# Fitting a nanobody to the helices of a Pseudomonas peptidase

How does a binder cover an oily helical surface without stranding the charged groups beside it? This site, on a peptidase from Pseudomonas, mixes leucine, isoleucine and tyrosine with lysine, glutamate and glutamine. Nonpolar side chains favor burial, while polar ones need partners to replace the water they lose.

Target sequence, possibly a single domain of the protein: MRRIQPNQELSRKLEIIGSKLELAANDALGQAKEYQGAELIEVLKLITKLYEDVARLKVISEELKQRDCED

Starting nanobody (VHH): QVQLVESGGGSVQAGGSLRLSCAASGSVSGIRLLGWFRQAPGKEREGVAALLVIVGAAYYANSVKGRFTVSLDNAKNTVYLQMNSLKPEDTALYYCAASVLPRGSYSGADDFEYWGQGTQVTVSA

Predicted structure:
């Protein structure tokens, strides 16, 4: 039986989560057009945090892949 | 510790155009949200345009949509507001504002942290 690399499996799961989060963030960008004034600003701050989490997940996923390659 | 300085205000006739500039200096790499606001005499300050820096998405108040365009020149750390088809009701003191990411909260209750001193725009009939 082949050994499963734990970091490689976690990296794939995080890639899937990141992709779903990015799709949700993209949908939120479109929905933000329905807001005005102070509510719009609050929504945009939340959307910014979503995209930053997506970016962070991509970095972590890539680092996990690199650890398995160095093994 | 972001400093914002607006310029480009002035007087124009209705139908005219102006371009406002907002030069940012200091710790600018942390800026996440940029905005243009305006305040007419006797009125509350209102948002005019906003720019999400991470994806370059722009949003506009309904009263200026189609007439105003916001853009960012990263090389100069400068935000622009192009104002076309100006109307007398666009007369106001215009402010540039910047927000860094709020720590640990989705509340969104924080105002923009950094503001310029404003530049006057006057549109005559």
């Amino acid at each position: 039986m082949r050994r499963i690399q734990p970091n490689q499996e976690l990296s794939r799961k995080l890639e899937i989560i990141g992709s779903k989060l990015e799709l949700a963030a993209n949908d939120a960008l479109g929905q933000a057009k329905e807001y005005q004034g102070a509510e719009l600003i609050e929504v945009l701050k939340l959307i910014t945090k979503l995209y930053e989490d997506v970016a962070r997940l991509k970095v972590i996923s890539e680092e996990l892949k690199q650890r398995d390659c160095e093994d | 510790q972001v400093q914002l300085v607006e310029s480009g205000g002035g007087s124009v006739q209705a139908g005219g155009s102006l371009r406002l500039s907002c030069a940012a200096s200091g710790s600018v790499s942390g800026i996440r949200l940029l905005g243009w606001f305006r305040q007419a005499p006797g009125k509350e300050r209102e948002g005019v345009a906003a720019l999400l820096v991470i994806v370059g998405a722009a949003y506009y108040a309904n009263s200026v949509k189609g007439r105003f365009t916001v853009s960012l020149d990263n090389a100069k750390n400068t935000v622009y507001l192009q104002m076309n088809s100006l109307k007398p009701e666009d007369t106001a003191l215009y402010y540039c504002a910047a927000s860094v990411l709020p720590r640990g909260s989705y509340s969104g209750a924080d105002d923009f942290e950094y503001w310029g001193q404003g530049t006057q725009v006057t549109v005559s009939a």

All structures and outcomes here are computed, and none has been confirmed by experiment. Residues are numbered sequentially along each chain, without an antibody numbering scheme. Mutations are always in the binder, and each mutant is made from and compared with the running best, initially the starting design.

## 1. V55->P

Q: What does V55->P do in CDR2?

A: The mutant is expected to be a stronger binder and becomes the running best. Proline lies against the target's L29 and Y51, just as valine does, so the contacts leave the gain unexplained. Its ring may steady the loop while keeping a nonpolar surface.

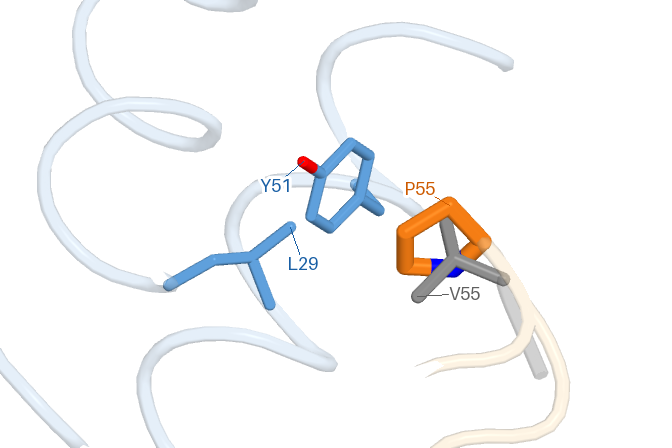
V55->P beside target L29 and Y51, with the old side chain gray, the new one orange and target residues blue. The close-ups each come from a single predicted structure, whose polar contacts are dashed; the discussion ignores those that don't recur across predictions.

## 2. L52->I + A57->D + Y106->W

Q: How does L52->I + A57->D + Y106->W fare across CDR2 and CDR3?

A: It is predicted to be strongly deleterious, with no reliable placement on the target. In the running best, L52 meets target L44 and I47, A57 grazes target L29, and Y106 rests on target K45 and K49. A charge beside leucine could be costly, but the mutations cannot be judged separately.

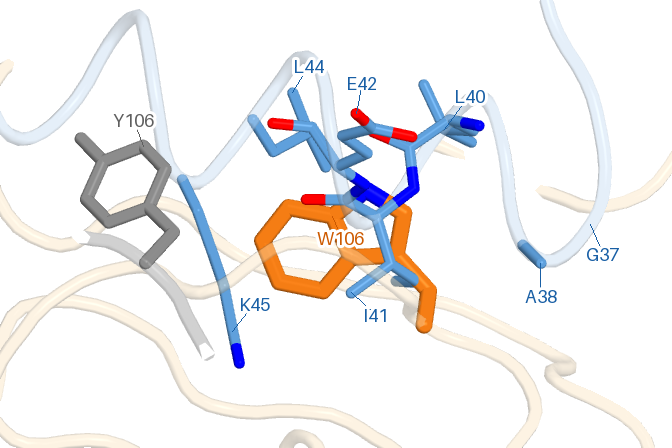
Y106->W, laid onto the earlier pose, near target residues including I41, L44 and K45.

## 3. L33->Y + Y59->L + L101->F

Q: What if L33->Y + Y59->L + L101->F changes all three CDRs?

A: This is a far poorer predicted binder, and its pose is uncertain. Beforehand, L33 touches target L44 and L101 touches target E52. Binder Y59 hydrogen-bonds to the backbone of target L29 and lies across A32, K33, L40 and L44. Leucine cannot make that side-chain bond, though the added rings might also fit badly.

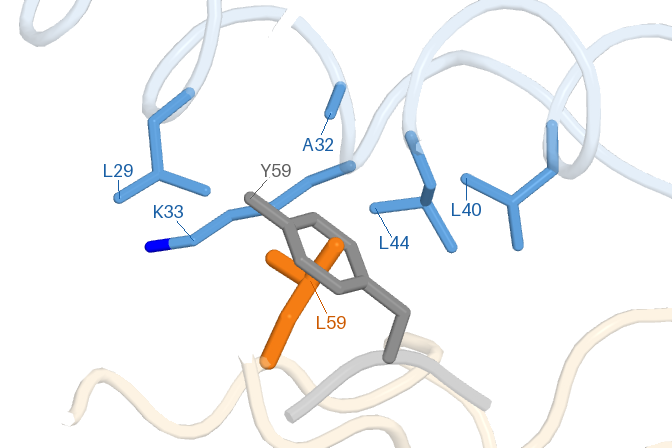
Y59->L with target L29, A32, K33, L40 and L44.

## 4. R32->F + L33->N + L52->F

Q: Where does R32->F + L33->N + L52->F lead, in CDR1 and CDR2?

A: A much weaker binder is expected, and no dependable complex emerges. R32 normally leans on target T48 and forms a salt bridge with target E52, which phenylalanine cannot do. The leucines that cover target L44 also change, one becoming polar and the other bulkier. Any of these could contribute.

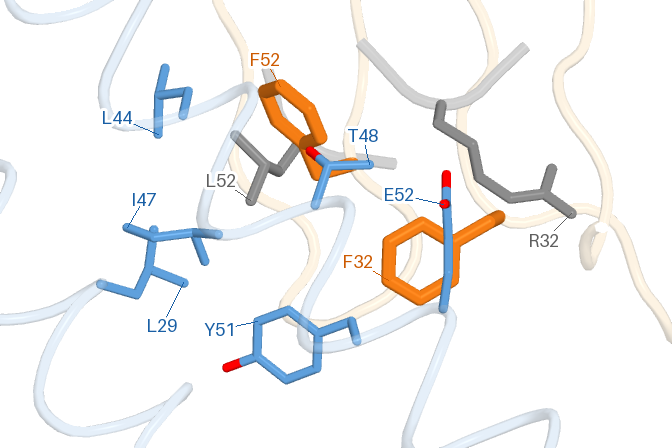
L52->F and R32->F with target L29, L44, I47, T48, Y51 and E52.

## 5. L52->G + I54->M + Y59->F

Q: How does CDR2 respond to L52->G + I54->M + Y59->F?

A: The combination is predicted to be highly deleterious, leaving the binding mode unresolved. Glycine removes the side chain facing target L44 and I47, and methionine replaces the isoleucine against target Y51. Phenylalanine keeps the ring of Y59 but lacks a hydroxyl to offer the target's L29 backbone. Their separate costs are unknown.

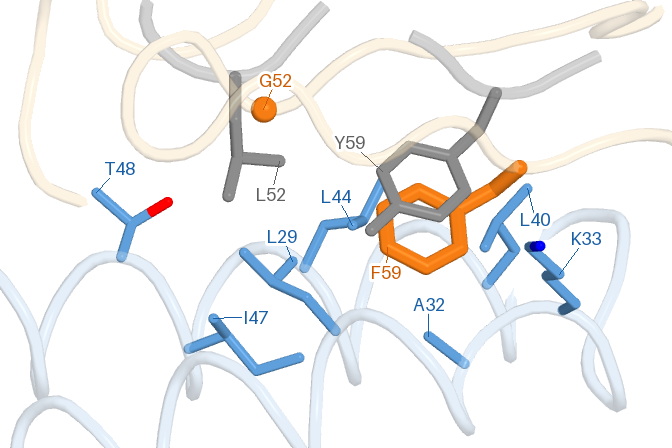
Y59->F and L52->G with target residues including L29, K33, L44 and I47.

## 6. L52->I + Y59->E + L101->Y

Q: What comes of L52->I + Y59->E + L101->Y, in CDR2 and CDR3?

A: The mutant is a far poorer predicted binder, with no trustworthy pose. Glutamate puts a charge where Y59 covers target L40 and L44, a plausible penalty. However, the side chains facing target I47 and E52 change shape too, so the cause is not isolated.

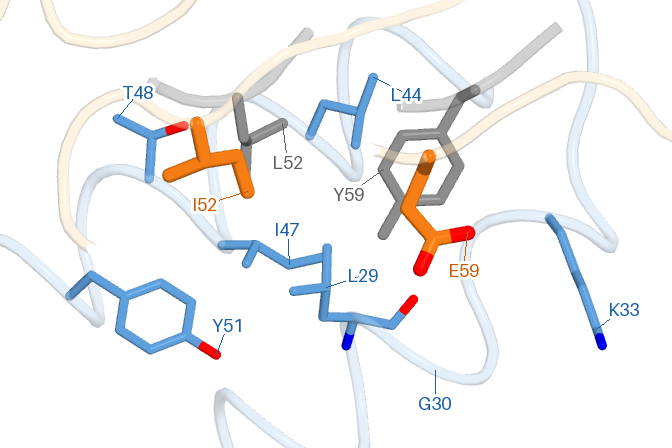
Y59->E and L52->I with target residues including L29, K33, L44 and Y51.

## 7. R103->S

Q: What happens when R103->S removes a positive charge from CDR3?

A: The mutation is predicted to be neutral, and the running best stands. Neither arginine nor serine holds a lasting contact with the target, which fits the lack of effect.

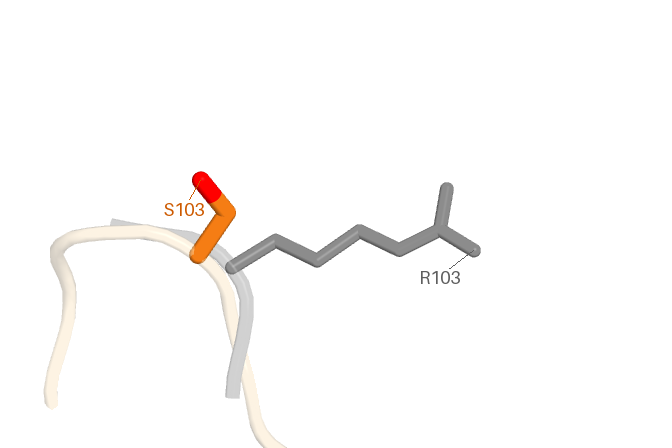
R103->S, with no target residue close enough to be drawn.

## 8. P102->G

Q: And P102->G, one position earlier in CDR3?

A: This mutant is expected to be a weaker binder and is set aside. Neither residue engages the target steadily, and binder Y59 even gains packing against target L29. The contacts do not explain the loss. Glycine may loosen a loop that proline restrains.

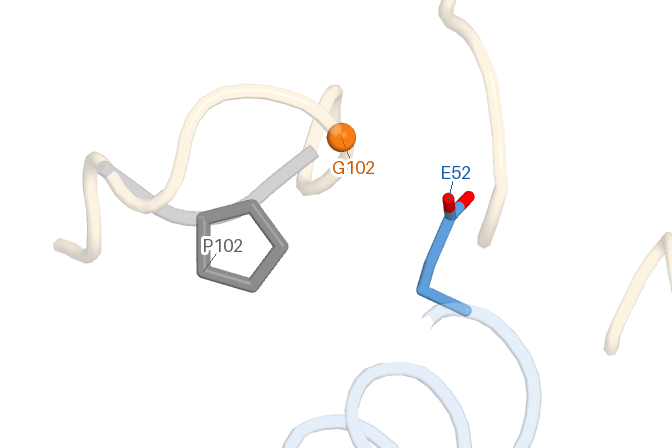
P102->G near target E52, with the old binder laid onto the new pose.

## 9. G30->S + R103->S + Y106->G

Q: What is the effect of G30->S + R103->S + Y106->G, in CDR1 and CDR3?

A: Together they are predicted to be beneficial, and all three enter the running best. Position 30 stays clear of steady contact, while S103 brushes target K49. G106 only skims target K45, whereas tyrosine rests on both K45 and K49.

Lost packing is no obvious reason for a gain, so loop shape may matter. R103->S alone is neutral, which points to the other mutations or to the combination.

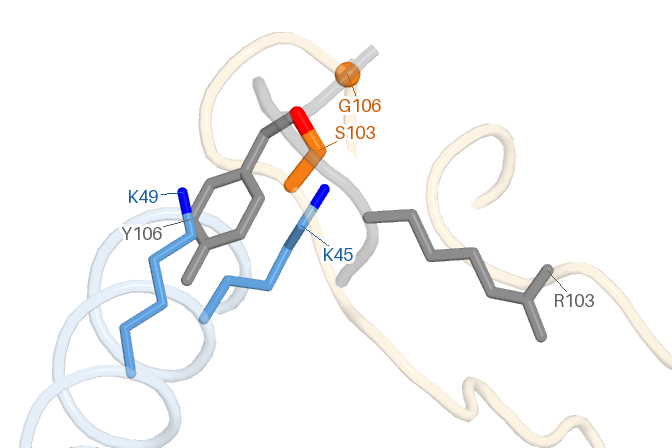
Y106->G and R103->S near target K45 and K49, with the old binder laid onto the new pose.

## 10. Y59->E

Q: What does Y59->E do by itself in CDR2?

A: It is predicted to be severely deleterious, and the nanobody finds no convincing position. Glutamate might seem a partner for target K33, but it cannot donate tyrosine's hydrogen bond to the L29 backbone. It probably also makes a poor cover for target A32, L40 and L44.

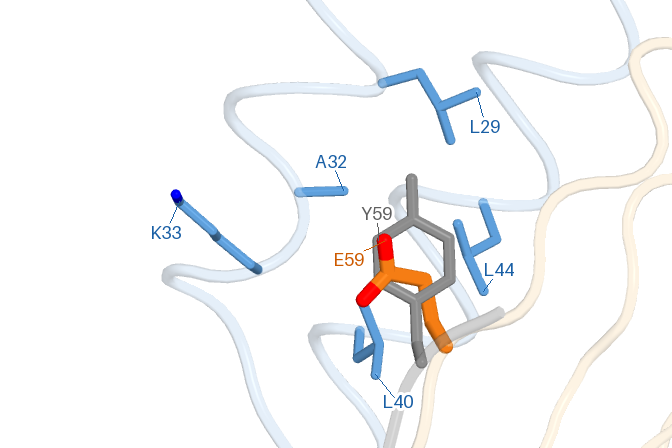
Y59->E with target L29, A32, K33, L40 and L44.

## 11. Y59->W

Q: How does a larger aromatic, Y59->W, compare?

A: Tryptophan gives a much poorer predicted binder. It covers the same target patch, but its hydrogen bond goes to the backbone of A32 instead of L29. Binder F37, G47 and L52 gain contacts with target I41, Q36 and L29, respectively. Meanwhile, binder R32 leaves target T48, L52 leaves L44, and P55 leaves L29. The bigger ring seems to fit only by disturbing its neighbors.

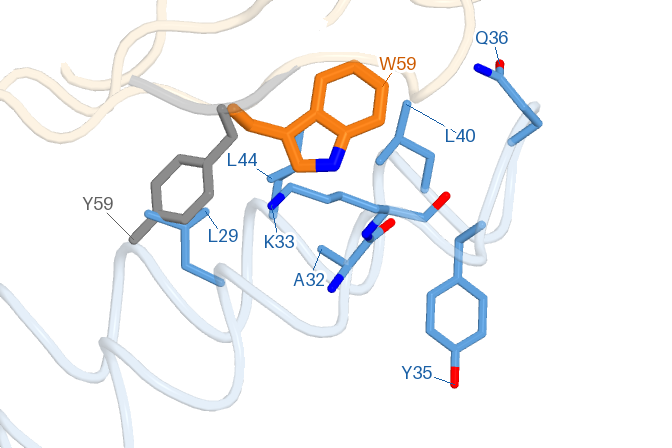
Y59->W with target L29, A32, K33, Y35, Q36, L40 and L44, the old binder laid onto the new pose.

## 12. Y59->L

Q: What about an aliphatic side chain, with Y59->L alone?

A: This is expected to be a much weaker binder. Leucine reaches target L29, K33 and L44, but loses A32, L40 and the hydrogen bond. Binder L52 trades target L44 for L29 and Y51, and framework residues Y60 and N62 lose their backbone hydrogen bonds to target Q36. Tyrosine apparently supplies reach and polar bonding that hydrophobicity alone cannot replace.

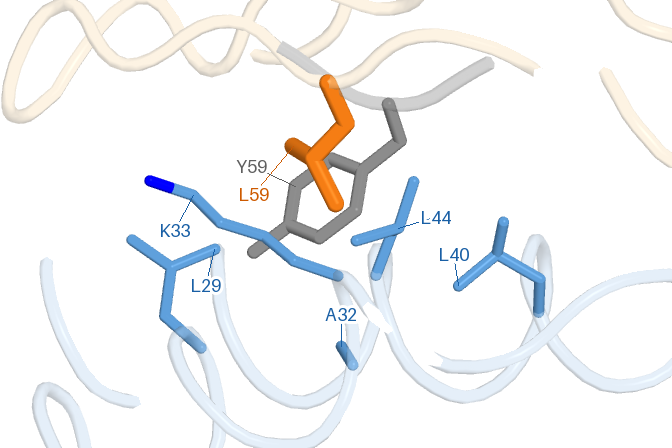
Y59->L with target L29, A32, K33, L40 and L44.

## 13. A50->V

Q: What does a little more bulk in CDR2, through A50->V, bring?

A: It is predicted to be neutral and is not kept. Valine presses against target I41 and L44, which alanine scarcely reaches, but binder L33 loses its contact with L44. The gain and loss may cancel.

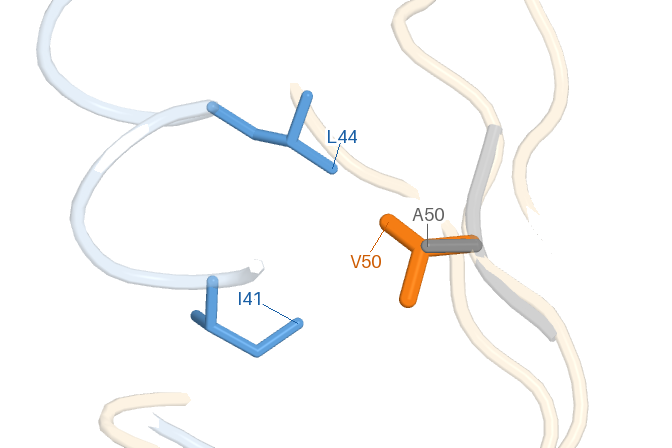
A50->V with target I41 and L44.

## 14. L52->V

Q: What follows when L52->V shortens a CDR2 side chain?

A: The mutant is a better predicted binder and becomes the running best. Valine keeps target L44 and exchanges I47 for L29. Binder A57 and Y59 now pack against target L29 too, and A58 gains a backbone hydrogen bond with target K33, although binder I54 loses target Y51. The smaller side chain plausibly lets CDR2 settle closer around L29.

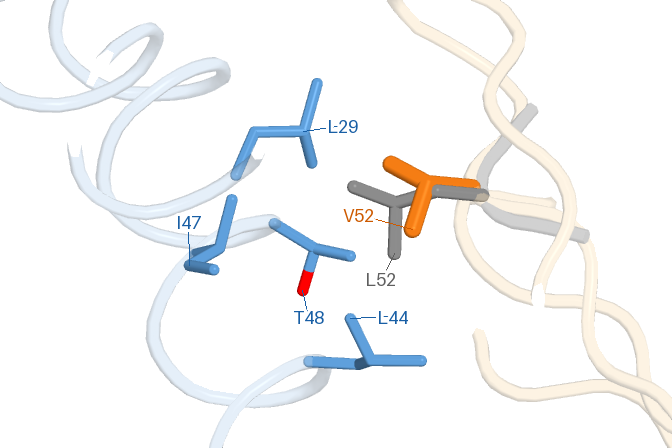
L52->V with target L29, L44, I47 and T48.

## 15. L101->D

Q: How does an acid fare in CDR3, with L101->D?

A: A weaker binder is expected, so leucine stays. L101 spans target T48, K49 and E52, whereas aspartate keeps no steady contact. Binder D111 also swaps its backbone hydrogen bond with target K45 for a salt bridge. Lost packing, and perhaps repulsion from target E52, could explain the decline.

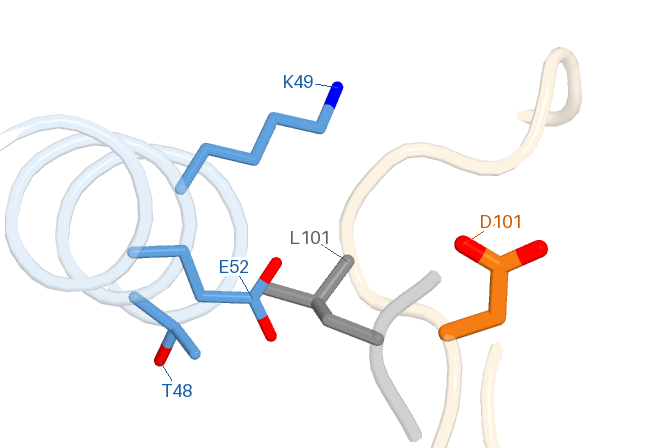
L101->D with target T48, K49 and E52.

## 16. S107->T

Q: What difference does the added methyl group of S107->T make in CDR3?

A: It is predicted to be strongly deleterious. Neither residue touches the target consistently, yet the pose shifts. Binder V52 moves from target L29 and L44 to T48 and Y51, R32 loses target T48, and F37 gains target I41. The branched side chain may reshape CDR3, but no direct contact accounts for this.

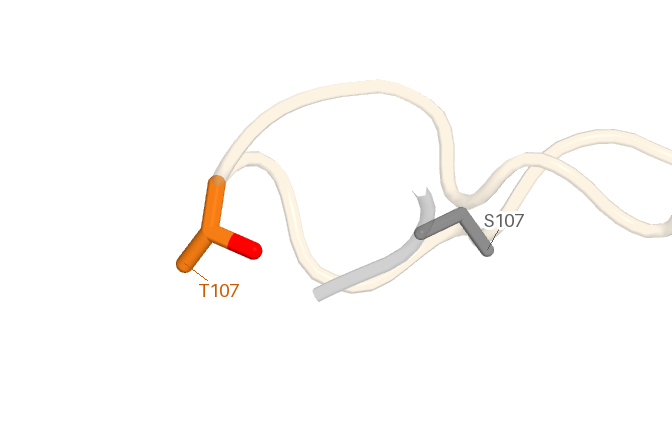
S107->T, with the old binder laid onto the new pose and no target residue close enough to be drawn.

## 17. P55->G + L101->E + E113->D

Q: What results from P55->G + L101->E + E113->D, in CDR2 and CDR3?

A: It is a far poorer predicted binder, without a credible docked structure. Glycine removes the ring against target L29 and Y51, and glutamate puts an acid near target E52. Aspartate shortens the side chain that forms a salt bridge with target K45. No single mutation can be assigned the loss.

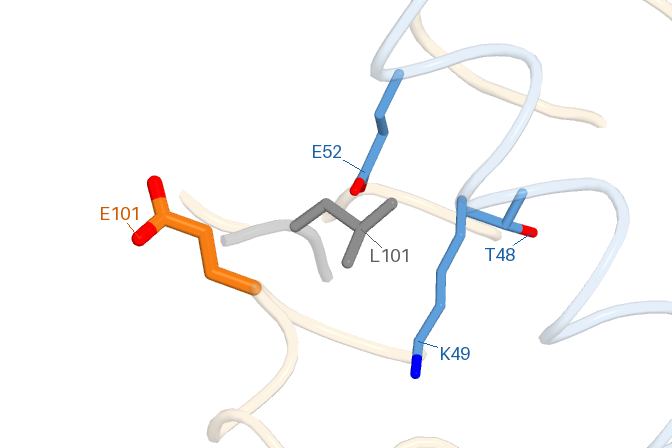
L101->E with target T48, K49 and E52.

## 18. A57->L

Q: How does A57->L, a larger nonpolar residue in CDR2, turn out?

A: The mutant is expected to be a much weaker binder, and its placement is unreliable. Alanine already sits against target L29, so there may be no room for leucine. The running best is unchanged.

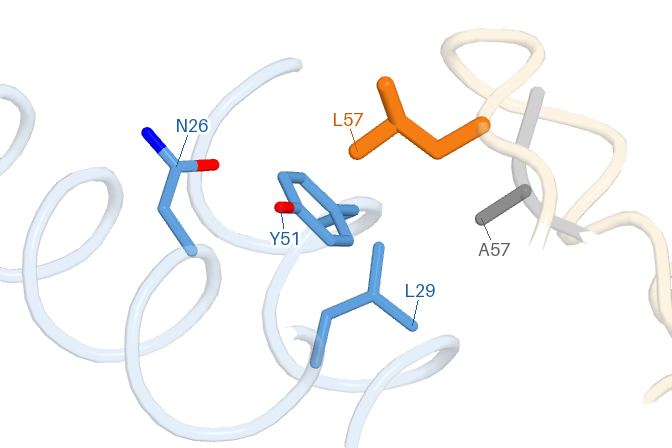
A57->L with target N26, L29 and Y51.

## What this target wants from a binder

The overall best is mutant 14, carrying G30->S + L52->V + V55->P + R103->S + Y106->G. It is a far better predicted binder than the starting design, although its modelled interface is only moderately confident.

Final sequence: QVQLVESGGGSVQAGGSLRLSCAASGSVSSIRLLGWFRQAPGKEREGVAALVVIPGAAYYANSVKGRFTVSLDNAKNTVYLQMNSLKPEDTALYYCAASVLPSGSGSGADDFEYWGQGTQVTVSA

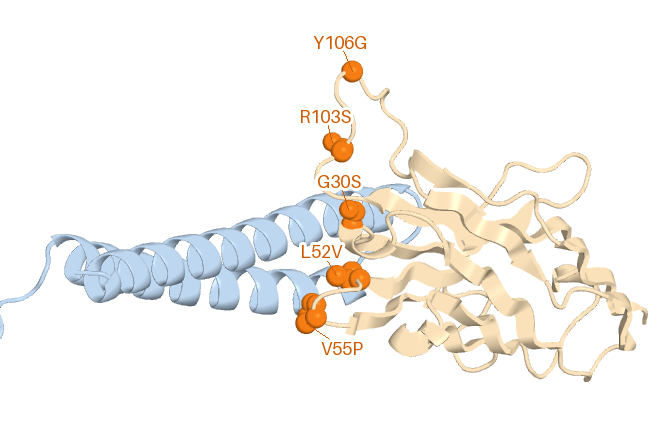
The final complex, with the target pale blue, the binder pale orange and side chains that differ from the start as orange spheres.

The predictions favor a compact CDR2 around target L29 and L44: valine at binder position 52, proline at 55 and alanine at 57. Above all, they favor tyrosine at 59, which combines broad packing with a hydrogen bond to the target's L29 backbone. At 101 they prefer leucine to aspartate.

The favored design also pairs the site's polar groups. Binder R32 meets target E52, A58 bonds to K33, Y60 and N62 hold Q36, and S99, D111 and E113 engage K45. Binder L33 and F112 add nonpolar cover on target L44 and I41. None of these is tested by a single mutation.

The predictions argue against acids at binder positions 59 and 101, tryptophan or leucine at 59, and extra bulk at 57. They also favor keeping P102 and S107, which seem to matter without steadily touching the target.